# Designing a minibinder for an IrrE N-terminal-like protein

The target was an IrrE N-terminal-like domain-containing protein from Bacillales.

Target sequence: MKKESLDLVVRELLERSGSLVDIKLESHFPGNRIAGGKYSMGTHTVTLYMEEIKNQCLQLFSSAERFLDYFTVVFAHELGHAEDQELEELANYLDTCLTEQERCLTALKIEENAWAFAEKLLPDMDKVFMQKIIYHSLKPYREQLQMEPA

Starting binder sequence: MSFSKNDDDDIPNDHDKLFALGMKQLLLEKYKKSTDPEEKEELKKRALKIYEQYKDDPIYLKKANKEFEELFLNQ

Backbone model:
């Protein structure tokens, strides 16, 4: 995948979102985590990890041919965090949560806010493609909540 | 897909763990369905990497870790 295509996606989404985040493109996530993207509140920075994004695309779609679209969706999700007016409040609440259910519900809300933003940012994205990504992203949260007593 | 309040990349948060759970579940489902030995070995390697990182998680990955152990480690 050419760097020029990635730079074009980054520029377009920054313009479309109006976001002022700093952007970093890295090859691999430092340490042992497998995240494709990260938003850092302290530095207002979105970092995208190219090899992890490629691996996730392969895992979800059995092919890397949609890599640029998957990168675009991951980036839009992280911009959703960066532009979420509720994020700081929800993150602070997460620091005070005592039960597993309360933590998972709050974490789910953070992800849902980011996906809502991403869907608005990408109105022309293949809906089936995007809904599959969202489904798999939210599935572990929803299963955790369904398995816990109320 | 993750965010960080503290910028400490070495400490997984709830989102890191839940994302890892989702990917581990997907890898194991593909492993069980695959008929290609090279694909199965690669899927097992990826699932093992997640298992080793989160094998002591008492909350989100507890059940998935037990399933992995029963499938590949407990004989």
């Amino acid at each position: 995948m050419k760097k020029e295509s990635l730079d074009l996606v980054v520029r377009e989404l920054l313009e479309r979102s109006g976001s002022l985040v700093d952007i970093k493109l890295e090859s691999h996530f430092p340490g042992n985590r497998i995240a494709g993207g990260k938003y850092s509140m302290g530095t207002h920075t979105v970092t995208l990890y190219m090899e992890e994004i490629k691996n996730q695309c392969l895992q979800l779609f059995s092919s890397a041919e949609r890599f640029l679209d998957y990168f675009t969706v991951v980036f839009a999700h992280e911009l959703g965090h960066a532009e979420d007016q509720e994020l700081e409040e929800l993150a602070n609440y997460l620091d005070t949560c005592l039960t597993e259910q309360e933590r998972c519900l709050t974490a789910l809300k953070i992800e849902e806010n980011a996906w809502a933003f991403a869907e608005k940012l990408l109105p022309d994205m293949d809906k089936v493609f995007m809904q599959k990504i969202i489904y798999h992203s939210l599935k572990p949260y929803r299963e955790q909540l369904q398995m816990e007593p109320a | 897909m993750s965010f960080s309040k503290n910028d400490d990349d070495d400490i997984p948060n709830d989102h890191d763990k839940l994302f890892a759970l989702g990917m581990k579940q997907l890898l194991l489902e593909k492993y069980k369905k695959s008929t290609d030995p090279e694909e199965k070995e690669e899927l097992k390697k990826r699932a093992l990497k997640i298992y080793e990182q989160y094998k002591d998680d008492p909350i989100y990955l507890k059940k998935a870790n037990k399933e992995f152990e029963e499938l590949f480690l407990n004989q």

All structures and binding changes here were predicted by a computational model, and none was measured.

## Design 1: L26I

The computed result for L26I was weaker binding to the target. Leu26, in the binder's first helix, had rested against target Gln59 and Leu60, and with isoleucine no reliable complex emerged. Isoleucine is equally hydrophobic but branches nearer the backbone, which may have fitted this patch less well. The starting binder remained the parent sequence.

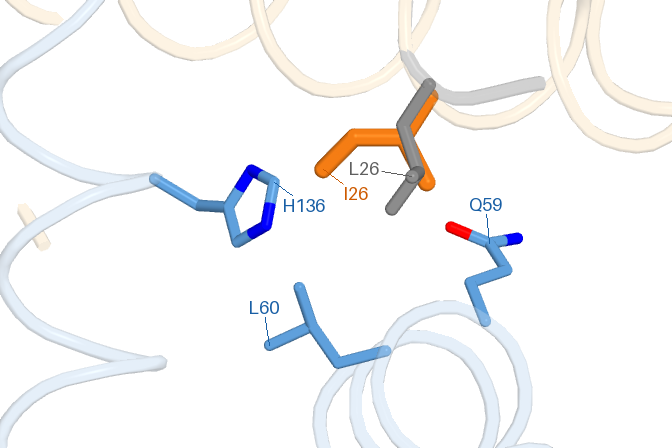
L26I beside target Gln59, Leu60 and His136, with the old side chain gray, the new one orange and target residues blue. Here and below, any dashes link polar atoms that lie close in one sampled model; some don't hold up in repeat predictions, and the text doesn't count them.

## Design 2: D7E and L26R

Should the binder carry D7E and L26R, the model predicted, its affinity would fall sharply. Binder loop residue Asp7 had hydrogen-bonded to target Ser40, and glutamate lengthened it. Arginine put a charge where Leu26 had met target Leu60. The binder could not be placed reliably, and either mutation might have been responsible.

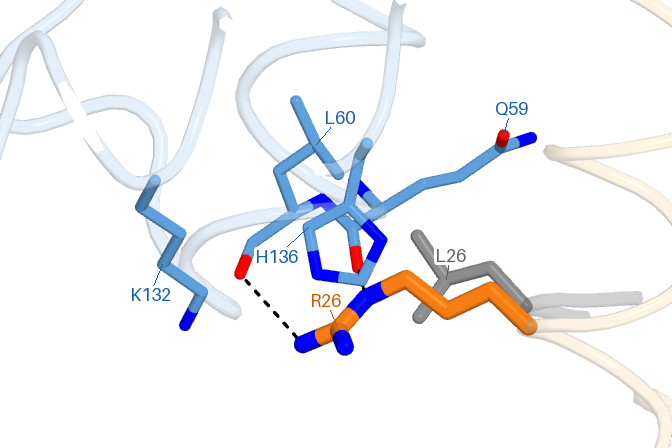
L26R near target Gln59, Leu60, Lys132 and His136.

## Design 3: K63W

Here K63W greatly lowered predicted binding. Lys63, in the binder's third helix, had lain against target Met147. The variant gave no dependable structure, perhaps because a bulky ring could not fit where a flexible chain had.

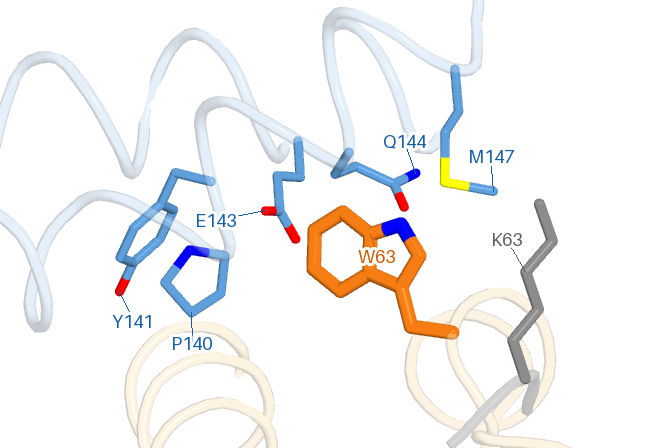
K63W near target Glu143, Gln144 and Met147.

## Design 4: R46Y

For R46Y, the calculation gave much tighter binding. Arg46, in the binder's second helix, had only grazed target Asn55, Leu58 and Gln59. Tyrosine settled against target Ile34, Asn55 and Gln59, its broad ring probably covering this partly nonpolar surface better.

Nearby, binder Lys49 gained contact with target Asn32 and Ile34, and binder Lys30 traded a hydrogen bond to target Ser62 for one to Gln59. This design became the parent sequence.

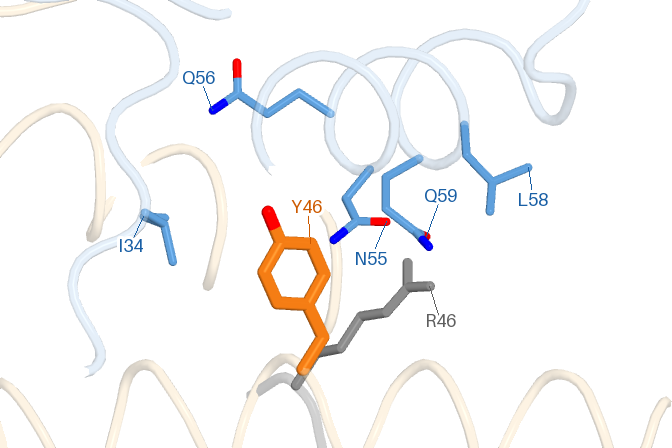
R46Y among target Ile34, Asn55, Leu58 and Gln59.

## Design 5: F3Y and L18F

With F3Y and L18F, affinity was expected to fall. Phe3, on the binder's strand, had sat among target Tyr39, Met41, His81, Leu87, Ala91 and Ile110, and tyrosine kept all but His81. In the first helix, Phe18 retained leucine's contacts with target Pro140 and Tyr141 and added Cys104 and Gln144.

However, binder Tyr46 and Lys49 both lost target Ile34. The larger side chains may have shifted the binder, though neither mutation could be blamed alone.

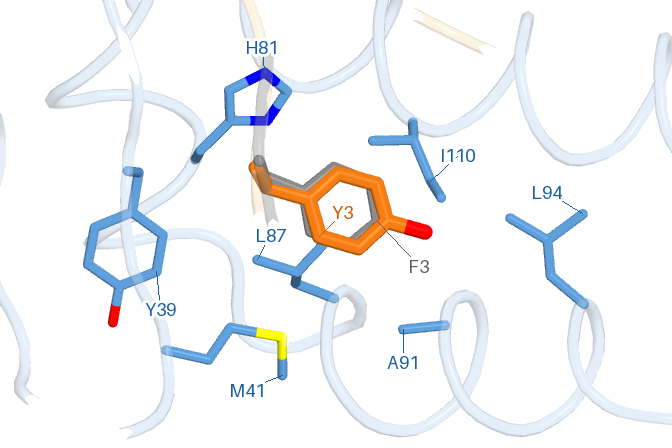
F3Y among target Tyr39, Met41, His81, Leu87, Ala91 and Ile110.

## Design 6: S4W and L26R

Together, S4W and L26R lowered modelled binding severely. Binder Ser4 had paired through its backbone with target Tyr39 and Met41. Tryptophan might have crowded that pairing, while arginine again replaced the nonpolar Leu26. With no trustworthy complex, their effects could not be separated.

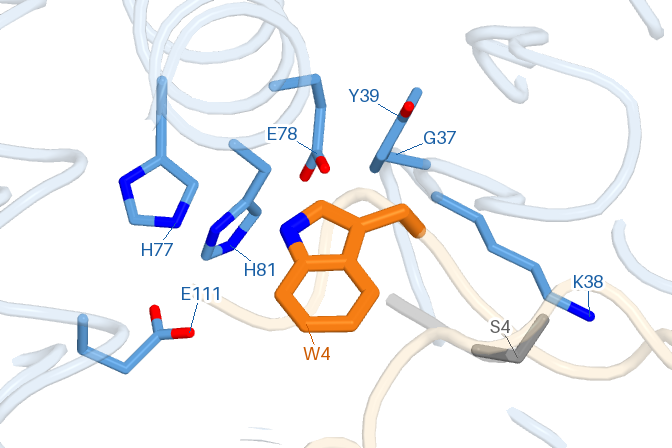
S4W laid onto the earlier design's pose, near target Gly37, Lys38, Tyr39 and Glu78.

## Design 7: F3Y and H15S

The computed outcome for F3Y with H15S was tighter binding. Binder Tyr3 touched target Tyr39, His81, Leu87 and Ile110, giving up Met41 and Ala91. His15, in the binder's first helix, had hydrogen-bonded to the backbone of target Ala107 and leaned on Ala107, Ile110, Glu111 and Tyr141. Serine instead hydrogen-bonded to Glu111 and Tyr141.

A small hydroxyl group plausibly suited these polar partners, but neither mutation was tested alone. Both were carried into the new parent sequence.

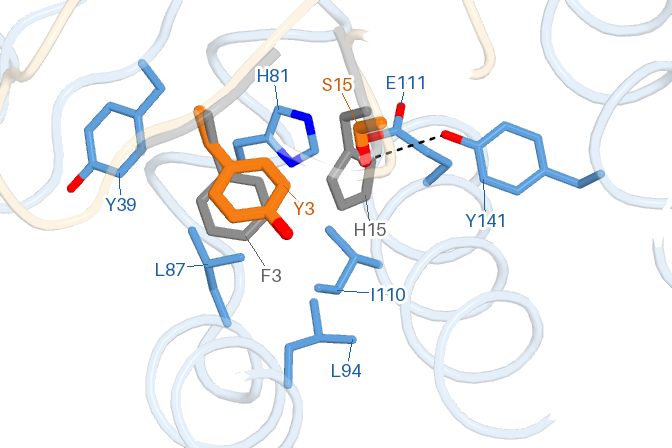
F3Y and H15S with target Tyr39, His81, Leu87, Ile110, Glu111 and Tyr141.

## Design 8: L18M and K49R

If the binder carried L18M and K49R, its predicted affinity fell. Binder Met18 kept target Pro140 and Tyr141 and added Gln144. In the second helix, Arg49 preserved lysine's salt bridge to target Glu52 and hydrogen-bonded to the backbone of Asn32 and Arg33, but lost Ile34. Binder Ser15 also lost both hydrogen bonds, and these losses may have outweighed the gains.

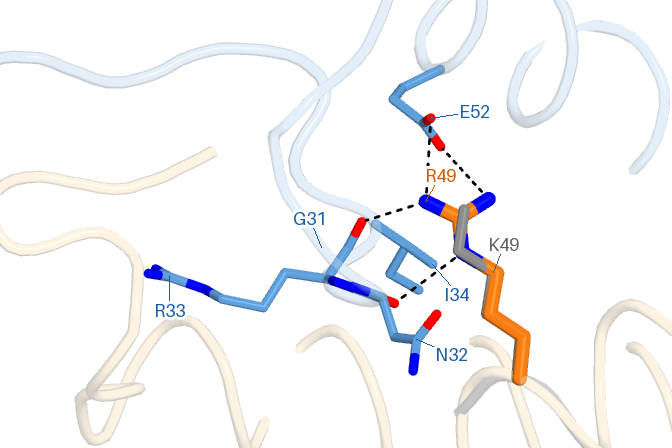
K49R near target Asn32, Arg33, Ile34 and Glu52.

## Design 9: M1I and Y54L

Here M1I and Y54L lowered expected binding greatly. The binder's terminal Met1 had nestled against target His77, Glu78 and Trp115, whereas Tyr54, in its second helix, had only brushed target Arg33. No reliable arrangement was found. Isoleucine may have lacked methionine's reach, or replacing the tyrosine may have disturbed the binder's fold.

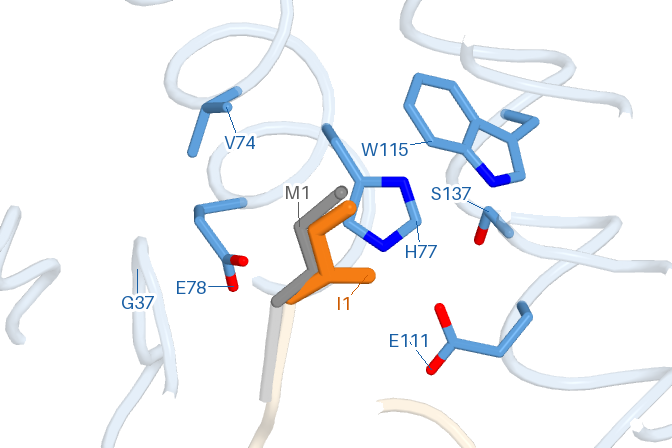
M1I near target His77, Glu78 and Trp115.

## Design 10: D7Y and Q53S

For D7Y with Q53S, much weaker binding was computed. Binder Tyr7 gave up aspartate's hydrogen bond to target Ser40 and touched Gly42 instead. In the second helix, Ser53 stayed against target Asn32 and hydrogen-bonded to its backbone, but lost glutamine's contact with Arg33.

Binder Ser2, Tyr3 and Ser15 also lost contacts, with target Lys38, Tyr39 and Glu111 respectively. This suggested a loosening around the strand, without showing which mutation caused it.

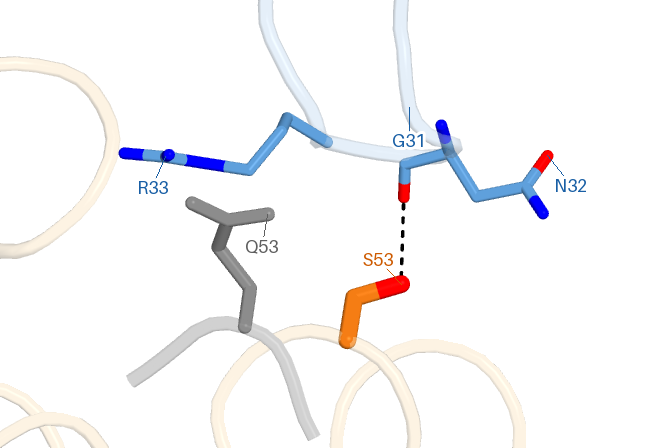
Q53S beside target Gly31, Asn32 and Arg33.

## Design 11: K5T and I50S

Given K5T and I50S, the binder was predicted to lose much of its affinity. Its loop residue Lys5 had lain along target Ala91 and Asn92, hydrogen-bonding to Asn92 and forming a salt bridge with Asp95. Its second-helix Ile50 had touched target Ile34. The complex became uncertain, plausibly because threonine removed the charge, serine removed nonpolar surface, or both.

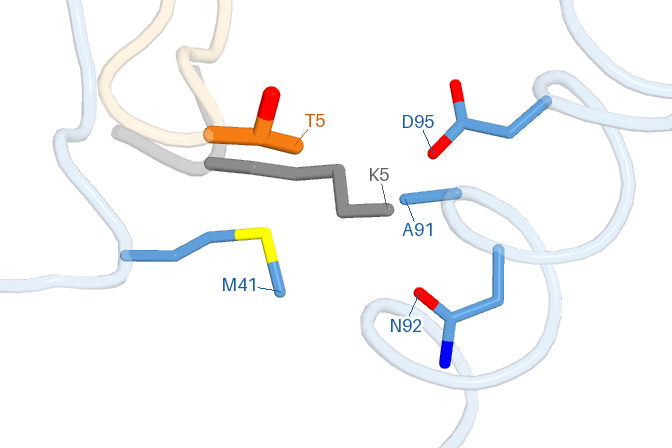
K5T near target Ala91, Asn92 and Asp95.

## Design 12: F19A and Y60F

In the model, F19A and Y60F lowered binding steeply. Phe19, in the binder's first helix, had covered target Ile34 and Gln56, but alanine scarcely reached Ile34. Binder loop residue Tyr60 had touched target Gln144, whereas phenylalanine made no consistent contact. Binder Lys49 also lost Ile34. Exposing that hydrophobic residue was a plausible cost, although Y60F could have contributed.

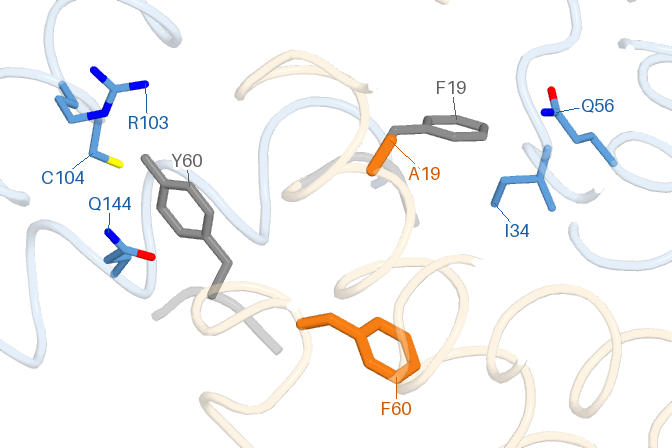
F19A and Y60F with target Ile34, Gln56 and Gln144.

## Design 13: I50V

The calculation for I50V gave far weaker binding. Binder Val50 still touched target Ile34, and binder Met23 even gained target Gln59, so the contacts did not explain the drop. One fewer carbon may have left a looser fit.

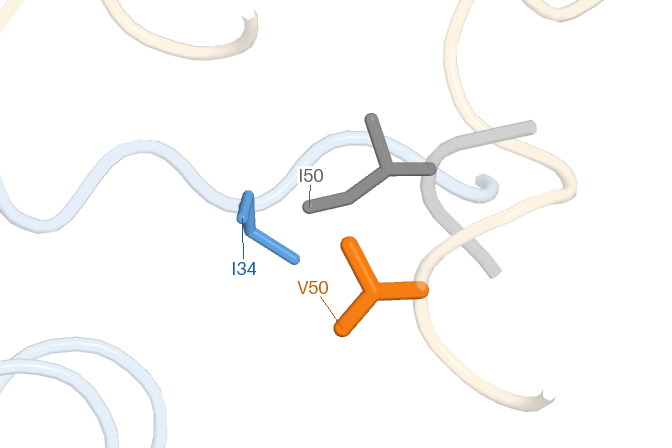
I50V beside target Ile34.

## Design 14: Y46R

Should the binder carry Y46R, its affinity was expected to plunge. Restoring the original arginine removed the ring lying against target Ile34, Asn55 and Gln59, and left no credible complex. This supported the inference from Design 4 that the surface suited an aromatic side chain.

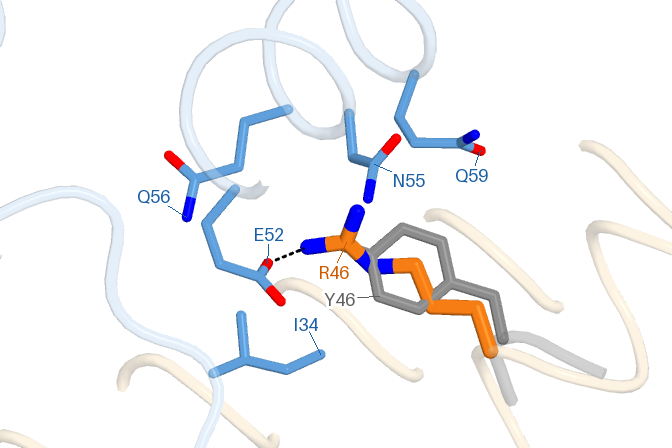
Y46R near target Ile34, Glu52, Asn55 and Gln59.

## Design 15: L26T

Here L26T lowered predicted binding greatly, and the binder's placement became uncertain. Threonine is shorter and more polar than the leucine that had met target Gln59 and Leu60. Alongside L26I, this suggested that the site depended on leucine's shape as well as its hydrophobicity.

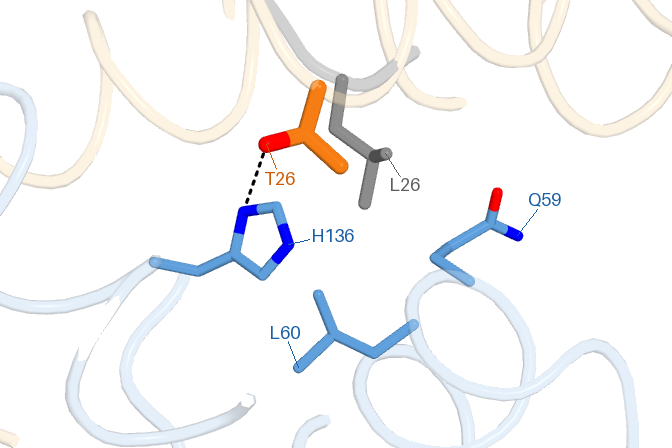
L26T near target Gln59, Leu60 and His136.

## Design 16: L21M and I59E

For L21M with I59E, computed binding was much weaker. Leu21, in the binder's first helix, had rested on target Pro140, and its loop residue Ile59 against target Glu100. No dependable structure emerged. Repulsion between the two glutamates was plausible, but the more flexible methionine might also have mattered.

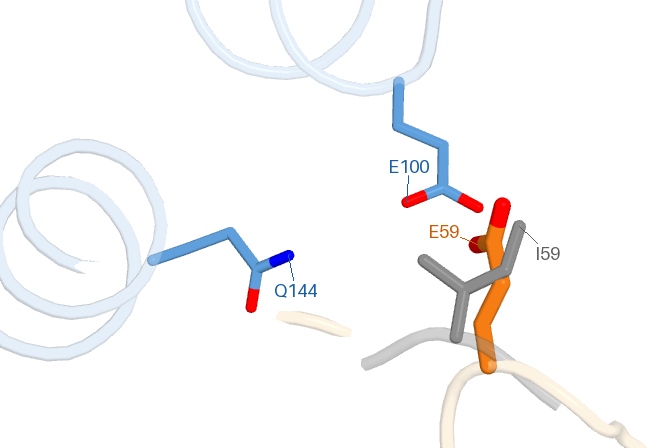
I59E laid onto the earlier design's pose, near target Glu100 and Gln144.

## Design 17: S15R

With S15R, modelled affinity fell sharply. Binder Ser15 had hydrogen-bonded to target Glu111 and Tyr141. Arginine could in principle have paired with the glutamate, yet no reliable complex formed. A site that had accommodated histidine and serine perhaps lacked room for so long a chain.

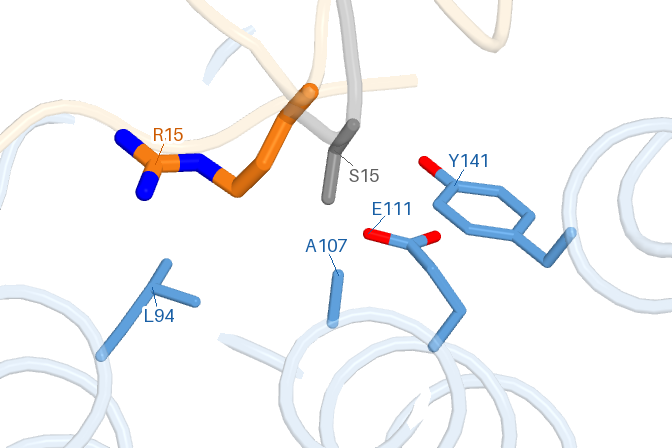
S15R among target Leu94, Ala107, Glu111 and Tyr141.

## Design 18: D9E

Here D9E kept predicted binding about steady. Binder loop residue Asp9 had formed salt bridges with target Arg33 and Lys38 in the starting design, but in the parent sequence it only skimmed Lys38. Glutamate did likewise, probably because the position had become peripheral. The mutation was not kept.

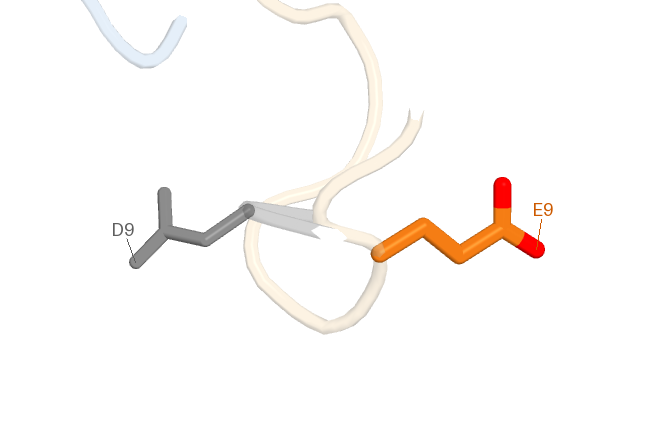
D9E with the old binder laid onto the new pose and no target residue close enough to draw.

## What the predictions favored

The best binder was Design 7, carrying F3Y, H15S and R46Y. Its modelled interface was confident, and its predicted binding was far stronger than the starting binder's.

Final sequence: MSYSKNDDDDIPNDSDKLFALGMKQLLLEKYKKSTDPEEKEELKKYALKIYEQYKDDPIYLKKANKEFEELFLNQ

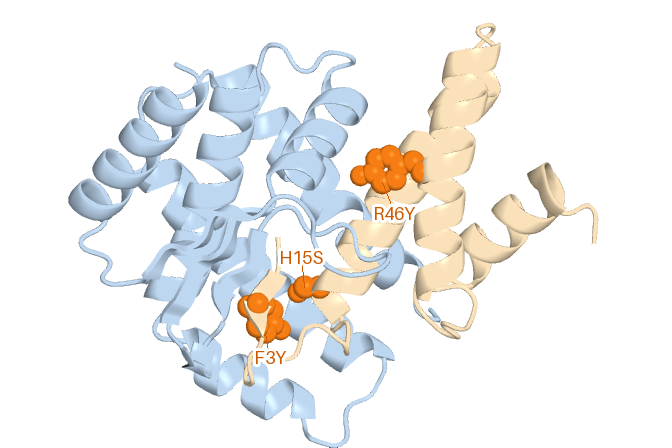
The final complex, with the target pale blue, the binder pale orange and side chains differing from the start as orange spheres.

The predictions most clearly favored close cover of target Ile34 and the surface around Gln59. Single mutations supported the binder's aromatic Tyr46, its full-sized Ile50 and its Leu26 against target Leu60. Binder Phe19 and Lys49 also covered Ile34, though they were changed only in pairs.

The favored design also paired the backbones of binder Ser2 and Ser4 with the target's strand. Around these, the binder offered a long Met1 to target Trp115, an aromatic residue at position 3 to Tyr39 and Ile110, a positive Lys5 to Asp95, and a hydrogen-bonding Asp7 to Ser40. Its first helix brought a small, polar Ser15 to target Glu111 and Tyr141, and Leu18 and Leu21 to Pro140. Most of these preferences were tentative, resting on paired mutations or contacts alone.

At binder positions, the predictions argued against arginine at 15 or 46, isoleucine or threonine at 26, valine at 50 and tryptophan at 63. Extra contacts were not enough when existing ones were lost, particularly those around target Ile34.